Interviewer: An isoleucine sits on a loop between helices of our target, a phage envelope protein from the Chryseobacterium group, and a nanobody is modelled against it.

The target sequence: MKFTSEQIHEAQTESGNIFPVLIRQLKLLGVVNFITFVTDGHTDYFDDEKESITSEATHDLLISENTNAEKFLERLKLHQNGGTNFQTFCQDCAENGIDCWIVDLQKMTCTYYDKSGKEILVEKIPTVPL

The starting nanobody: QVQLQESGGGLVQAGGSLRLSCAASGRTDSIKSMGWFRQAPGKEREFVAAISRKRGYTYDADSVKGRFAISRDNAKNTVYLQMNSLKPEDTAVYYCAAGSYGDGFGWYGPPDYWGQGTQVTVSS

Computed backbone of the complex, before any changes:
Amino acid sequence: MKFTSEQIHEAQTESGNIFPVLIRQLKLLGVVNFITFVTDGHTDYFDDEKESITSEATHDLLISENTNAEKFLERLKLHQNGGTNFQTFCQDCAENGIDCWIVDLQKMTCTYYDKSGKEILVEKIPTVPL
Amino acid sequence: QVQLQESGGGLVQAGGSLRLSCAASGRTDSIKSMGWFRQAPGKEREFVAAISRKRGYTYDADSVKGRFAISRDNAKNTVYLQMNSLKPEDTAVYYCAAGSYGDGFGWYGPPDYWGQGTQVTVSS
Repeated sequence: MKFTSEQIHEAQTESGNIFPVLIRQLKLLGVVNFITFVTDGHTDYFDDEKESITSEATHDLLISENTNAEKFLERLKLHQNGGTNFQTFCQDCAENGIDCWIVDLQKMTCTYYDKSGKEILVEKIPTVPL
Repeated sequence: QVQLQESGGGLVQAGGSLRLSCAASGRTDSIKSMGWFRQAPGKEREFVAAISRKRGYTYDADSVKGRFAISRDNAKNTVYLQMNSLKPEDTAVYYCAAGSYGDGFGWYGPPDYWGQGTQVTVSS
């Protein structure tokens, strides 16, 4: 395993939640992707050998069986513009059928999935020269 | 419980320089990062620069990269934005912002605290 839970937590703290800085710190640790699960908010961080560590759960939500991609996109835009916090965004995801999202640090994409594993949205993450 | 006070705005000719300051007061121990946004008339507020409190890591928007430099003085709970080679396009109200850190932060989390803004006007 190329990193520990303590190193992930330190990267989050040292980056001050400045997302492009966090991404740089995670890449330096050897993280190649991470998956956040909406139902409880935990994140699995993966290295290039498919080994992972898991963060702690923060909540407990039921994911809707009915995907509403249109409403999800509306709530995603609101969140990205600063209108909701992480917990509210997770509730929005759950109510609209989003099960998880995967941040791929090699492709610099974020992909949102429903409970069946169907891609609902793929977004490009802005690259940053840090 | 955090208050942010900007200073240093004003009128400057294109090619000139200004230095903005933002002092934080109140419950500043919760602040994990500070930064600057700007808003020109009729436009959406846009990110300018941010600095992390603990290690001083910085991130600058492409539109200001190489011209603006963010820095900090943790003892004074203050951040600075050095703005060089100013252009008329930099004319805006500049807002200081501060983020507190929470577990499970996702995508471009919103800053928790905002100043009232300071006007920067760059004449040609």

How should we read what follows?

Designer: The structures and binding outcomes are all computed, and none is measured. Numbering runs sequentially along each chain, without an antibody scheme. That isoleucine is the target's Ile18. Mutations are always in the nanobody, and each mutant is compared with the current lead.

Interviewer: Take Tyr57Thr. This CDR2 tyrosine rests against the target's Glu14, Val21 and Gln25.

Designer: The predicted effect is strongly negative, and no reliable pose emerges. Threonine is probably too short to cover the surface that the ring spans.

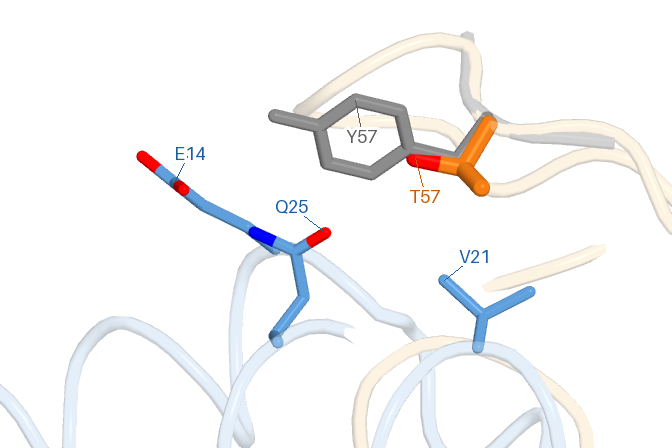
Tyr57Thr, overlaid on the earlier pose near Glu14, Val21 and Gln25, with the old side chain gray, the new one orange and target residues blue. These views use one predicted model apiece and draw its polar contacts as dashes; only those that persist from model to model count as bonds in the text.

Interviewer: What about Ile51Val/Arg55Lys in CDR2? Ile51 grazes the target's Ile18, and Arg55 forms a salt bridge with its Glu14.

Designer: Here the predicted effect is positive, making this the current lead. Val51 still grazes Ile18, while Lys55 touches Glu14 without the salt bridge. The pose shifts, and the binder's Phe105 gains a backbone hydrogen bond with the target's Asn17. That rearrangement may be the benefit, but neither mutation can be credited alone.

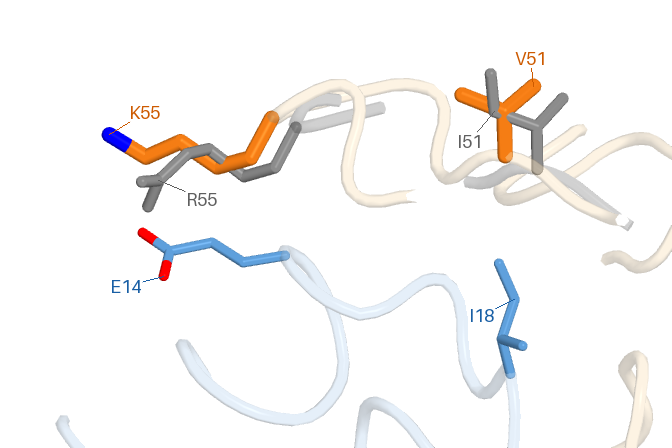
Ile51Val/Arg55Lys beside the target's Ile18 and Glu14.

Interviewer: In CDR3, Gly102 only brushes the target's Asn17, and Tyr108 hydrogen-bonds to its Tyr112. How does Gly102Leu/Tyr108Met fare?

Designer: It has a large positive predicted effect and becomes the current lead. Leu102 lies against the target's Gln12 and Thr13, and its backbone bonds to Asn17. Met108 has little target contact. The pose moves again, bringing framework residues Phe37 and Phe47 to the target's Asn81. Leucine plausibly covers helix surface that glycine leaves bare, though replacing the tyrosine may also let the loop resettle.

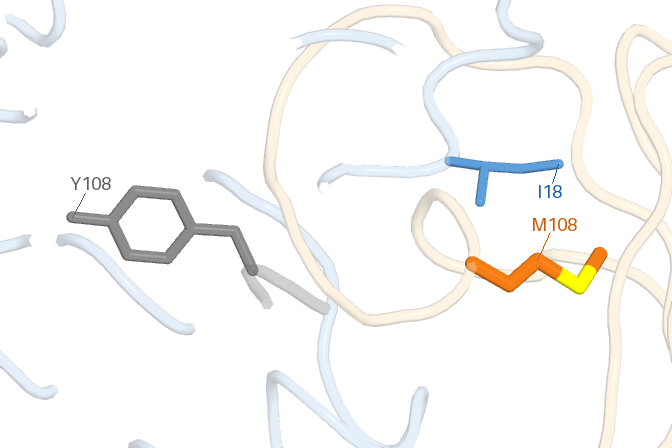
Tyr108Met near the target's Ile18, with the old binder overlaid on the new pose.

Interviewer: Consider Tyr59Trp/Phe105Tyr. Tyr59, in CDR2, touches the target's Ile18, Pro20, Pro126 and Val128. Phe105, in CDR3, nestles among its Phe19, Leu76, Phe89, Trp101 and Tyr112.

Designer: The predicted effect is sharply negative. Trp59 keeps similar partners, but the pose shifts and Tyr105 leaves that pocket for the target's Pro20 and Pro126. A hydroxyl may fit poorly among those largely nonpolar residues, although Trp59 could share the blame.

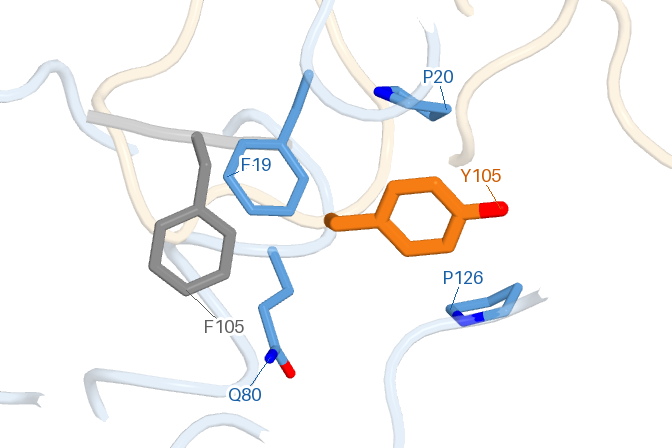
Phe105Tyr with the target's Phe19, Pro20, Gln80 and Pro126, the old binder overlaid on the new pose.

Interviewer: And Phe105Trp alone? Besides occupying that pocket, Phe105 makes a backbone hydrogen bond to the target's His79.

Designer: Its predicted effect is strongly negative too. Trp105 retains the target's Phe19 but otherwise meets Gln80, Ile125 and Pro126, and the His79 bond disappears. Both larger rings lose most of the pocket, suggesting that it has room for phenylalanine and little more.

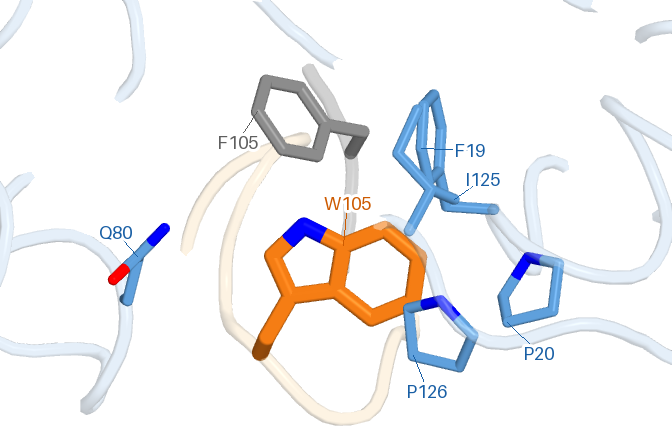
Phe105Trp with the target's Phe19, Pro20, Gln80, Ile125 and Pro126, the old binder overlaid on the new pose.

Interviewer: What does Pro110Asp do? This CDR3 proline leans on the target's Asn85.

Designer: The predicted effect is positive, and the current lead takes on the aspartate. Asp110 keeps the Asn85 contact and adds a hydrogen bond to the backbone of the target's Phe86. A carboxylate can accept a bond from a backbone NH, which proline's ring cannot, and that is a likely source of the gain.

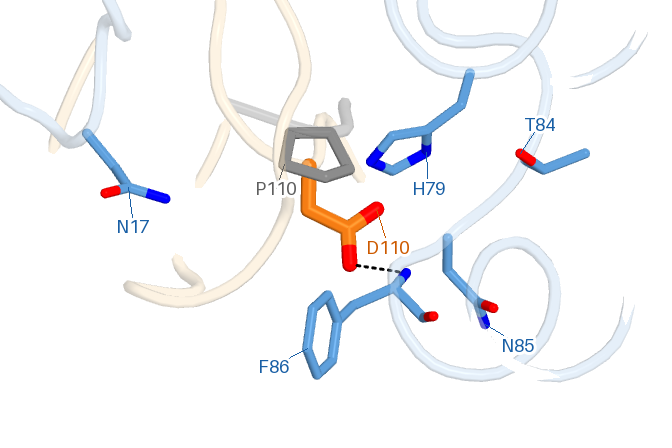
Pro110Asp among the target's Asn17, His79, Thr84, Asn85 and Phe86.

Interviewer: How about Ala50Ser/Tyr101Leu? Ala50, in CDR2, sits against the target's Ile18, while the binder's Tyr101 hardly reaches Asn17.

Designer: That pair has a negative predicted effect. Both positions keep their partners, so the contacts explain little. A polar hydroxyl may suit the isoleucine less well than alanine's methyl does, but Leu101 could also matter.

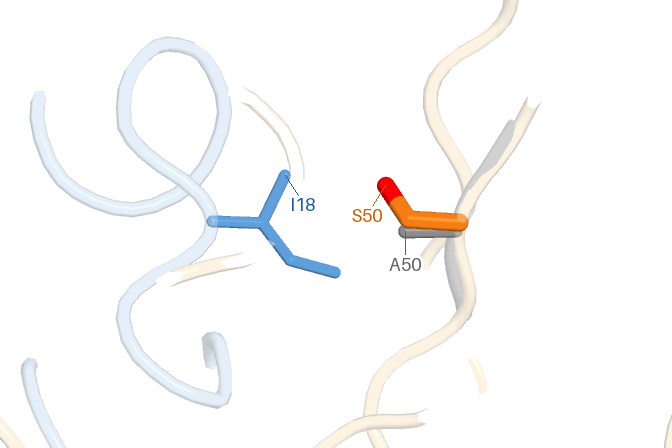
Ala50Ser beside the target's Ile18.

Interviewer: Now Leu102Glu/Gly106Asp. Leu102 covers the target's His9, Gln12 and Thr13, and Gly106 lightly touches its Asn17, Phe19, His79 and Gln80.

Designer: The predicted effect is heavily negative. Glu102 finds no lasting contact, Asp106 remains marginal, and the binder's Asp103 loses its backbone bond to Asn17. Adding carboxylates on either side of Asp103 may unsettle the loop, since they repel each other and are costly to bury.

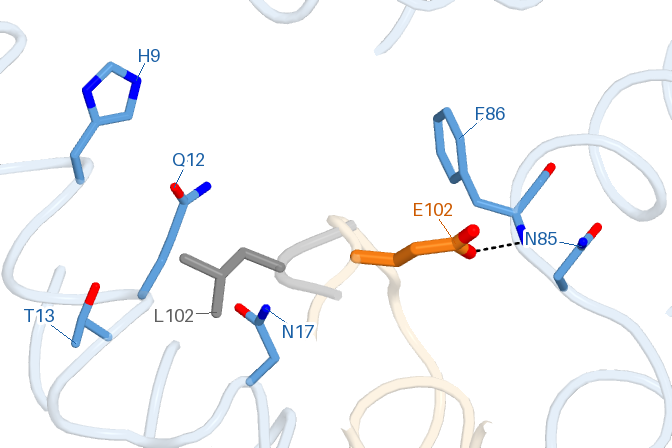
Leu102Glu with the target's His9, Gln12, Thr13, Asn17, Asn85 and Phe86.

Interviewer: What happens with Ser52Asp/Leu102Ile? Ser52, in CDR2, bonds to the backbone of the target's Glu14 and touches Ser15. Leu102 has its helix contacts and its backbone bond to Asn17.

Designer: A large negative effect is predicted, with no dependable pose. Aspartate cannot donate a hydrogen bond as serine can, and it brings negative charge near Glu14. Isoleucine branches closer to the backbone than leucine does. Either could be responsible.

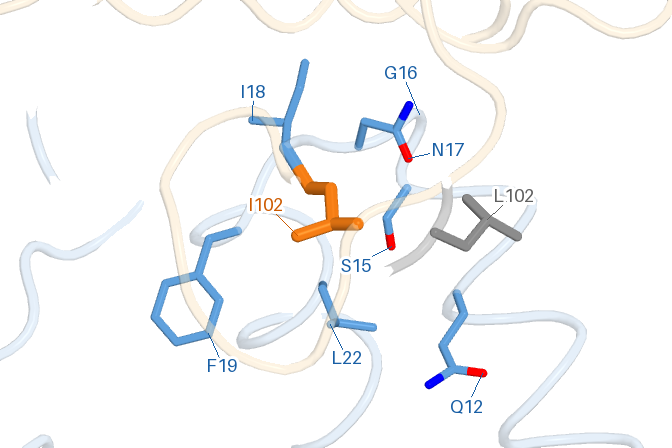
Leu102Ile with the target's Gln12, Ser15, Gly16, Asn17, Ile18, Phe19 and Leu22.

Interviewer: And Gly104Leu/Asp110Ser? Gly104 skims the target's Asn17, His79 and Phe86, while Asp110 holds the Phe86 backbone.

Designer: The predicted effect is again strongly negative. Leu104 only grazes the target's Phe19. Ser110 touches Gly82 and Asn85 but lacks the Phe86 bond. Serine may be too short, and the loop may need glycine's flexibility at 104.

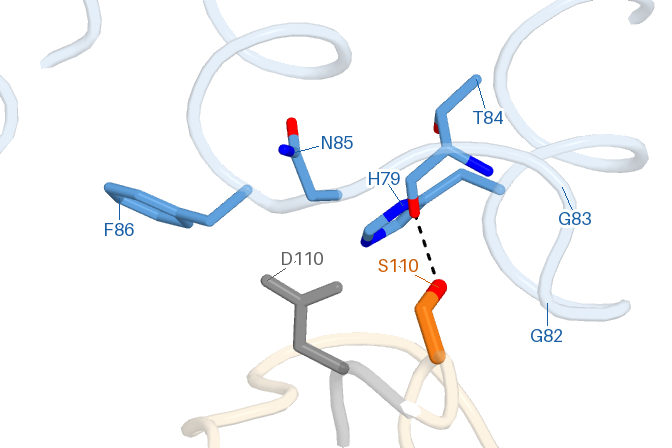
Asp110Ser with the target's His79 and its Gly82 to Phe86 stretch.

Interviewer: Take Ala50Val/Asp110Asn, altering the partner of the target's Ile18 and the residue that meets its Asn85 and Phe86.

Designer: For this mutant the predicted effect is very negative. Val50 still touches Ile18, but Asn110 bonds to the target's His79 instead, and the framework loses its Asn81 contacts. The missing charge, the added bulk at 50, or both may be the cause.

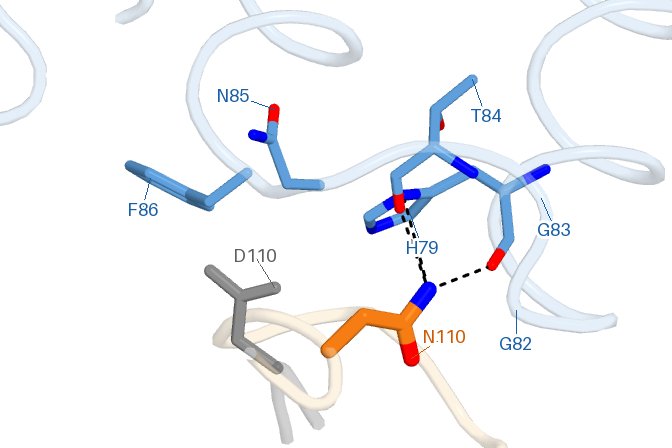
Asp110Asn with the target's His79 and residues Gly82 through Phe86.

Interviewer: What of Lys54Arg/Asp110Glu, which preserves both charges? Lys54, in CDR2, pairs with the target's Glu10 and touches Glu14, and Asp110 bonds to Phe86.

Designer: The predicted effect is negative by a wide margin. Arg54 keeps the salt bridge but loses Glu14. Glu110 lies against the target's Thr84 and Asn85 without the Phe86 bond, and CDR3 loses backbone bonds to Asn17 and His79. Every replacement for Asp110 misses Phe86, hinting that length and charge both count, though each comes with another mutation.

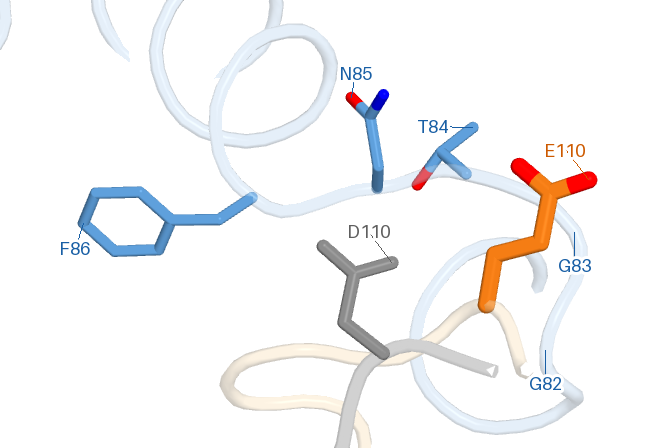
Asp110Glu beside the target's Gly82, Gly83, Thr84, Asn85 and Phe86.

Interviewer: And Ala50Leu by itself, where alanine meets the target's Ile18?

Designer: That single mutation has a large negative predicted effect. Leu50 still contacts Ile18, but the binder's Leu102 and Asp103 lose their backbone bonds to Asn17, and Phe47 loses its bond to Asn81. The bigger side chain probably props the surfaces apart.

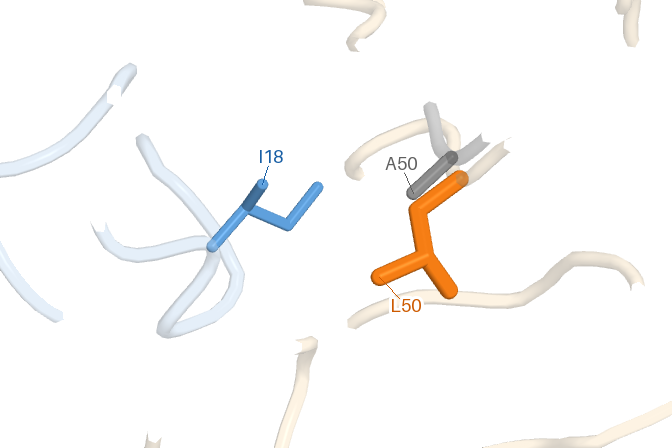
Ala50Leu beside the target's Ile18.

Interviewer: Consider Ser33Ile/Ala50Glu. Both residues touch the target's Ile18, and Ser33, in CDR1, also bonds to the backbone of its Gly16.

Designer: The predicted effect is severely negative, and the pose cannot be placed with confidence. Isoleucine removes a bonding hydroxyl, and glutamate puts charge against a hydrophobic residue. Both add bulk where space seems scarce.

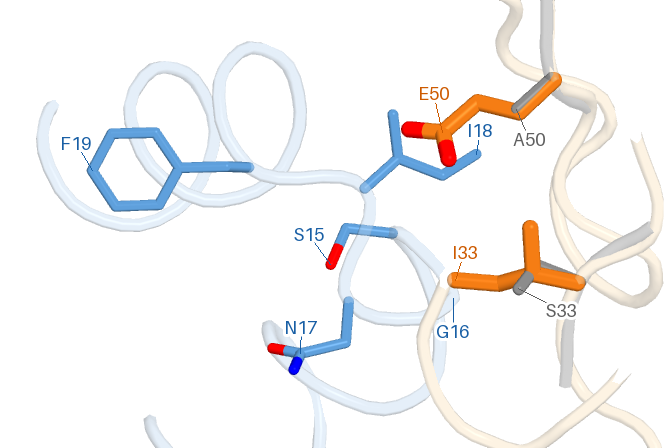
Ser33Ile/Ala50Glu, overlaid on the earlier pose beside the target's Ser15, Gly16, Asn17, Ile18 and Phe19.

Interviewer: How does Leu102Ile/Trp107Arg do? Leu102 lies along the target's helix at His9, Gln12 and Thr13. Trp107 touches its Pro20, Gln80 and Pro126, with backbone bonds to Phe19 and Gln80.

Designer: Its predicted effect is strongly negative. In a shifted pose, Arg107 gains a salt bridge with the target's Glu123 and a hydrogen bond to Tyr112, but Ile102 leaves the helix. The new polar contacts apparently cannot make up for the lost packing and backbone bonds.

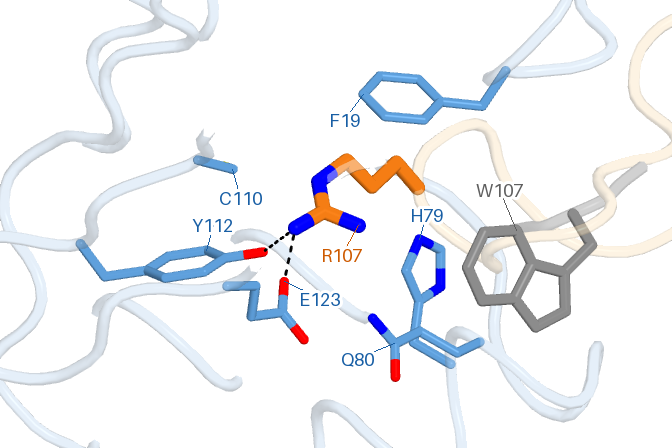
Trp107Arg with the target's Phe19, His79, Gln80, Cys110, Tyr112 and Glu123, the old binder overlaid on the new pose.

Interviewer: Which design is best overall?

Designer: The one carrying Ile51Val/Arg55Lys/Gly102Leu/Tyr108Met/Pro110Asp. Its predicted effect relative to the start is strongly positive, and its interface is modelled with confidence.

Its sequence: QVQLQESGGGLVQAGGSLRLSCAASGRTDSIKSMGWFRQAPGKEREFVAAVSRKKGYTYDADSVKGRFAISRDNAKNTVYLQMNSLKPEDTAVYYCAAGSYLDGFGWMGDPDYWGQGTQVTVSS

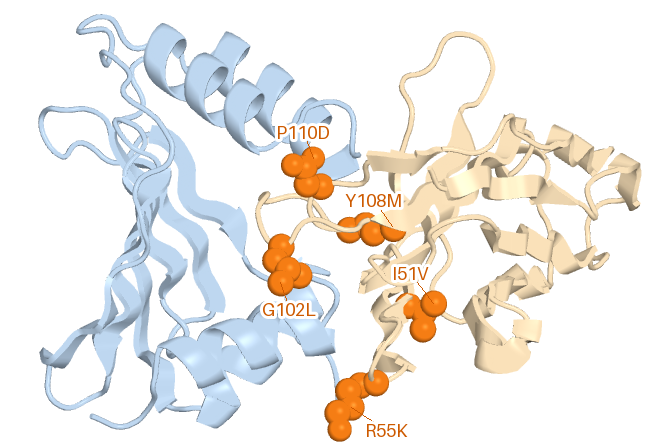
The whole final complex, with the target pale blue, the binder pale orange and side chains that differ from the start as orange spheres.

Interviewer: So what does this target want from a binder?

Designer: The predictions favor small residues around the target's Glu14 to Ile18 stretch: alanine at binder position 50, and hydrogen-bonding serines at 33 and 52. They favor Tyr57 over the target's Glu14 and Val21, Phe105 against its Phe19 and Trp101, and Asp110 reaching its Phe86 backbone. Leu102 on the helix and Trp107 by the target's prolines also look valuable, as do CDR3's backbone bonds to Asn17. The evidence is clearest at 50, 57, 105 and 110, where single mutations isolate an effect. They disfavor bulk beside Ile18, shrinking Tyr57, enlarging Phe105, crowding carboxylates around Asp103, and trading close packing for a new salt bridge.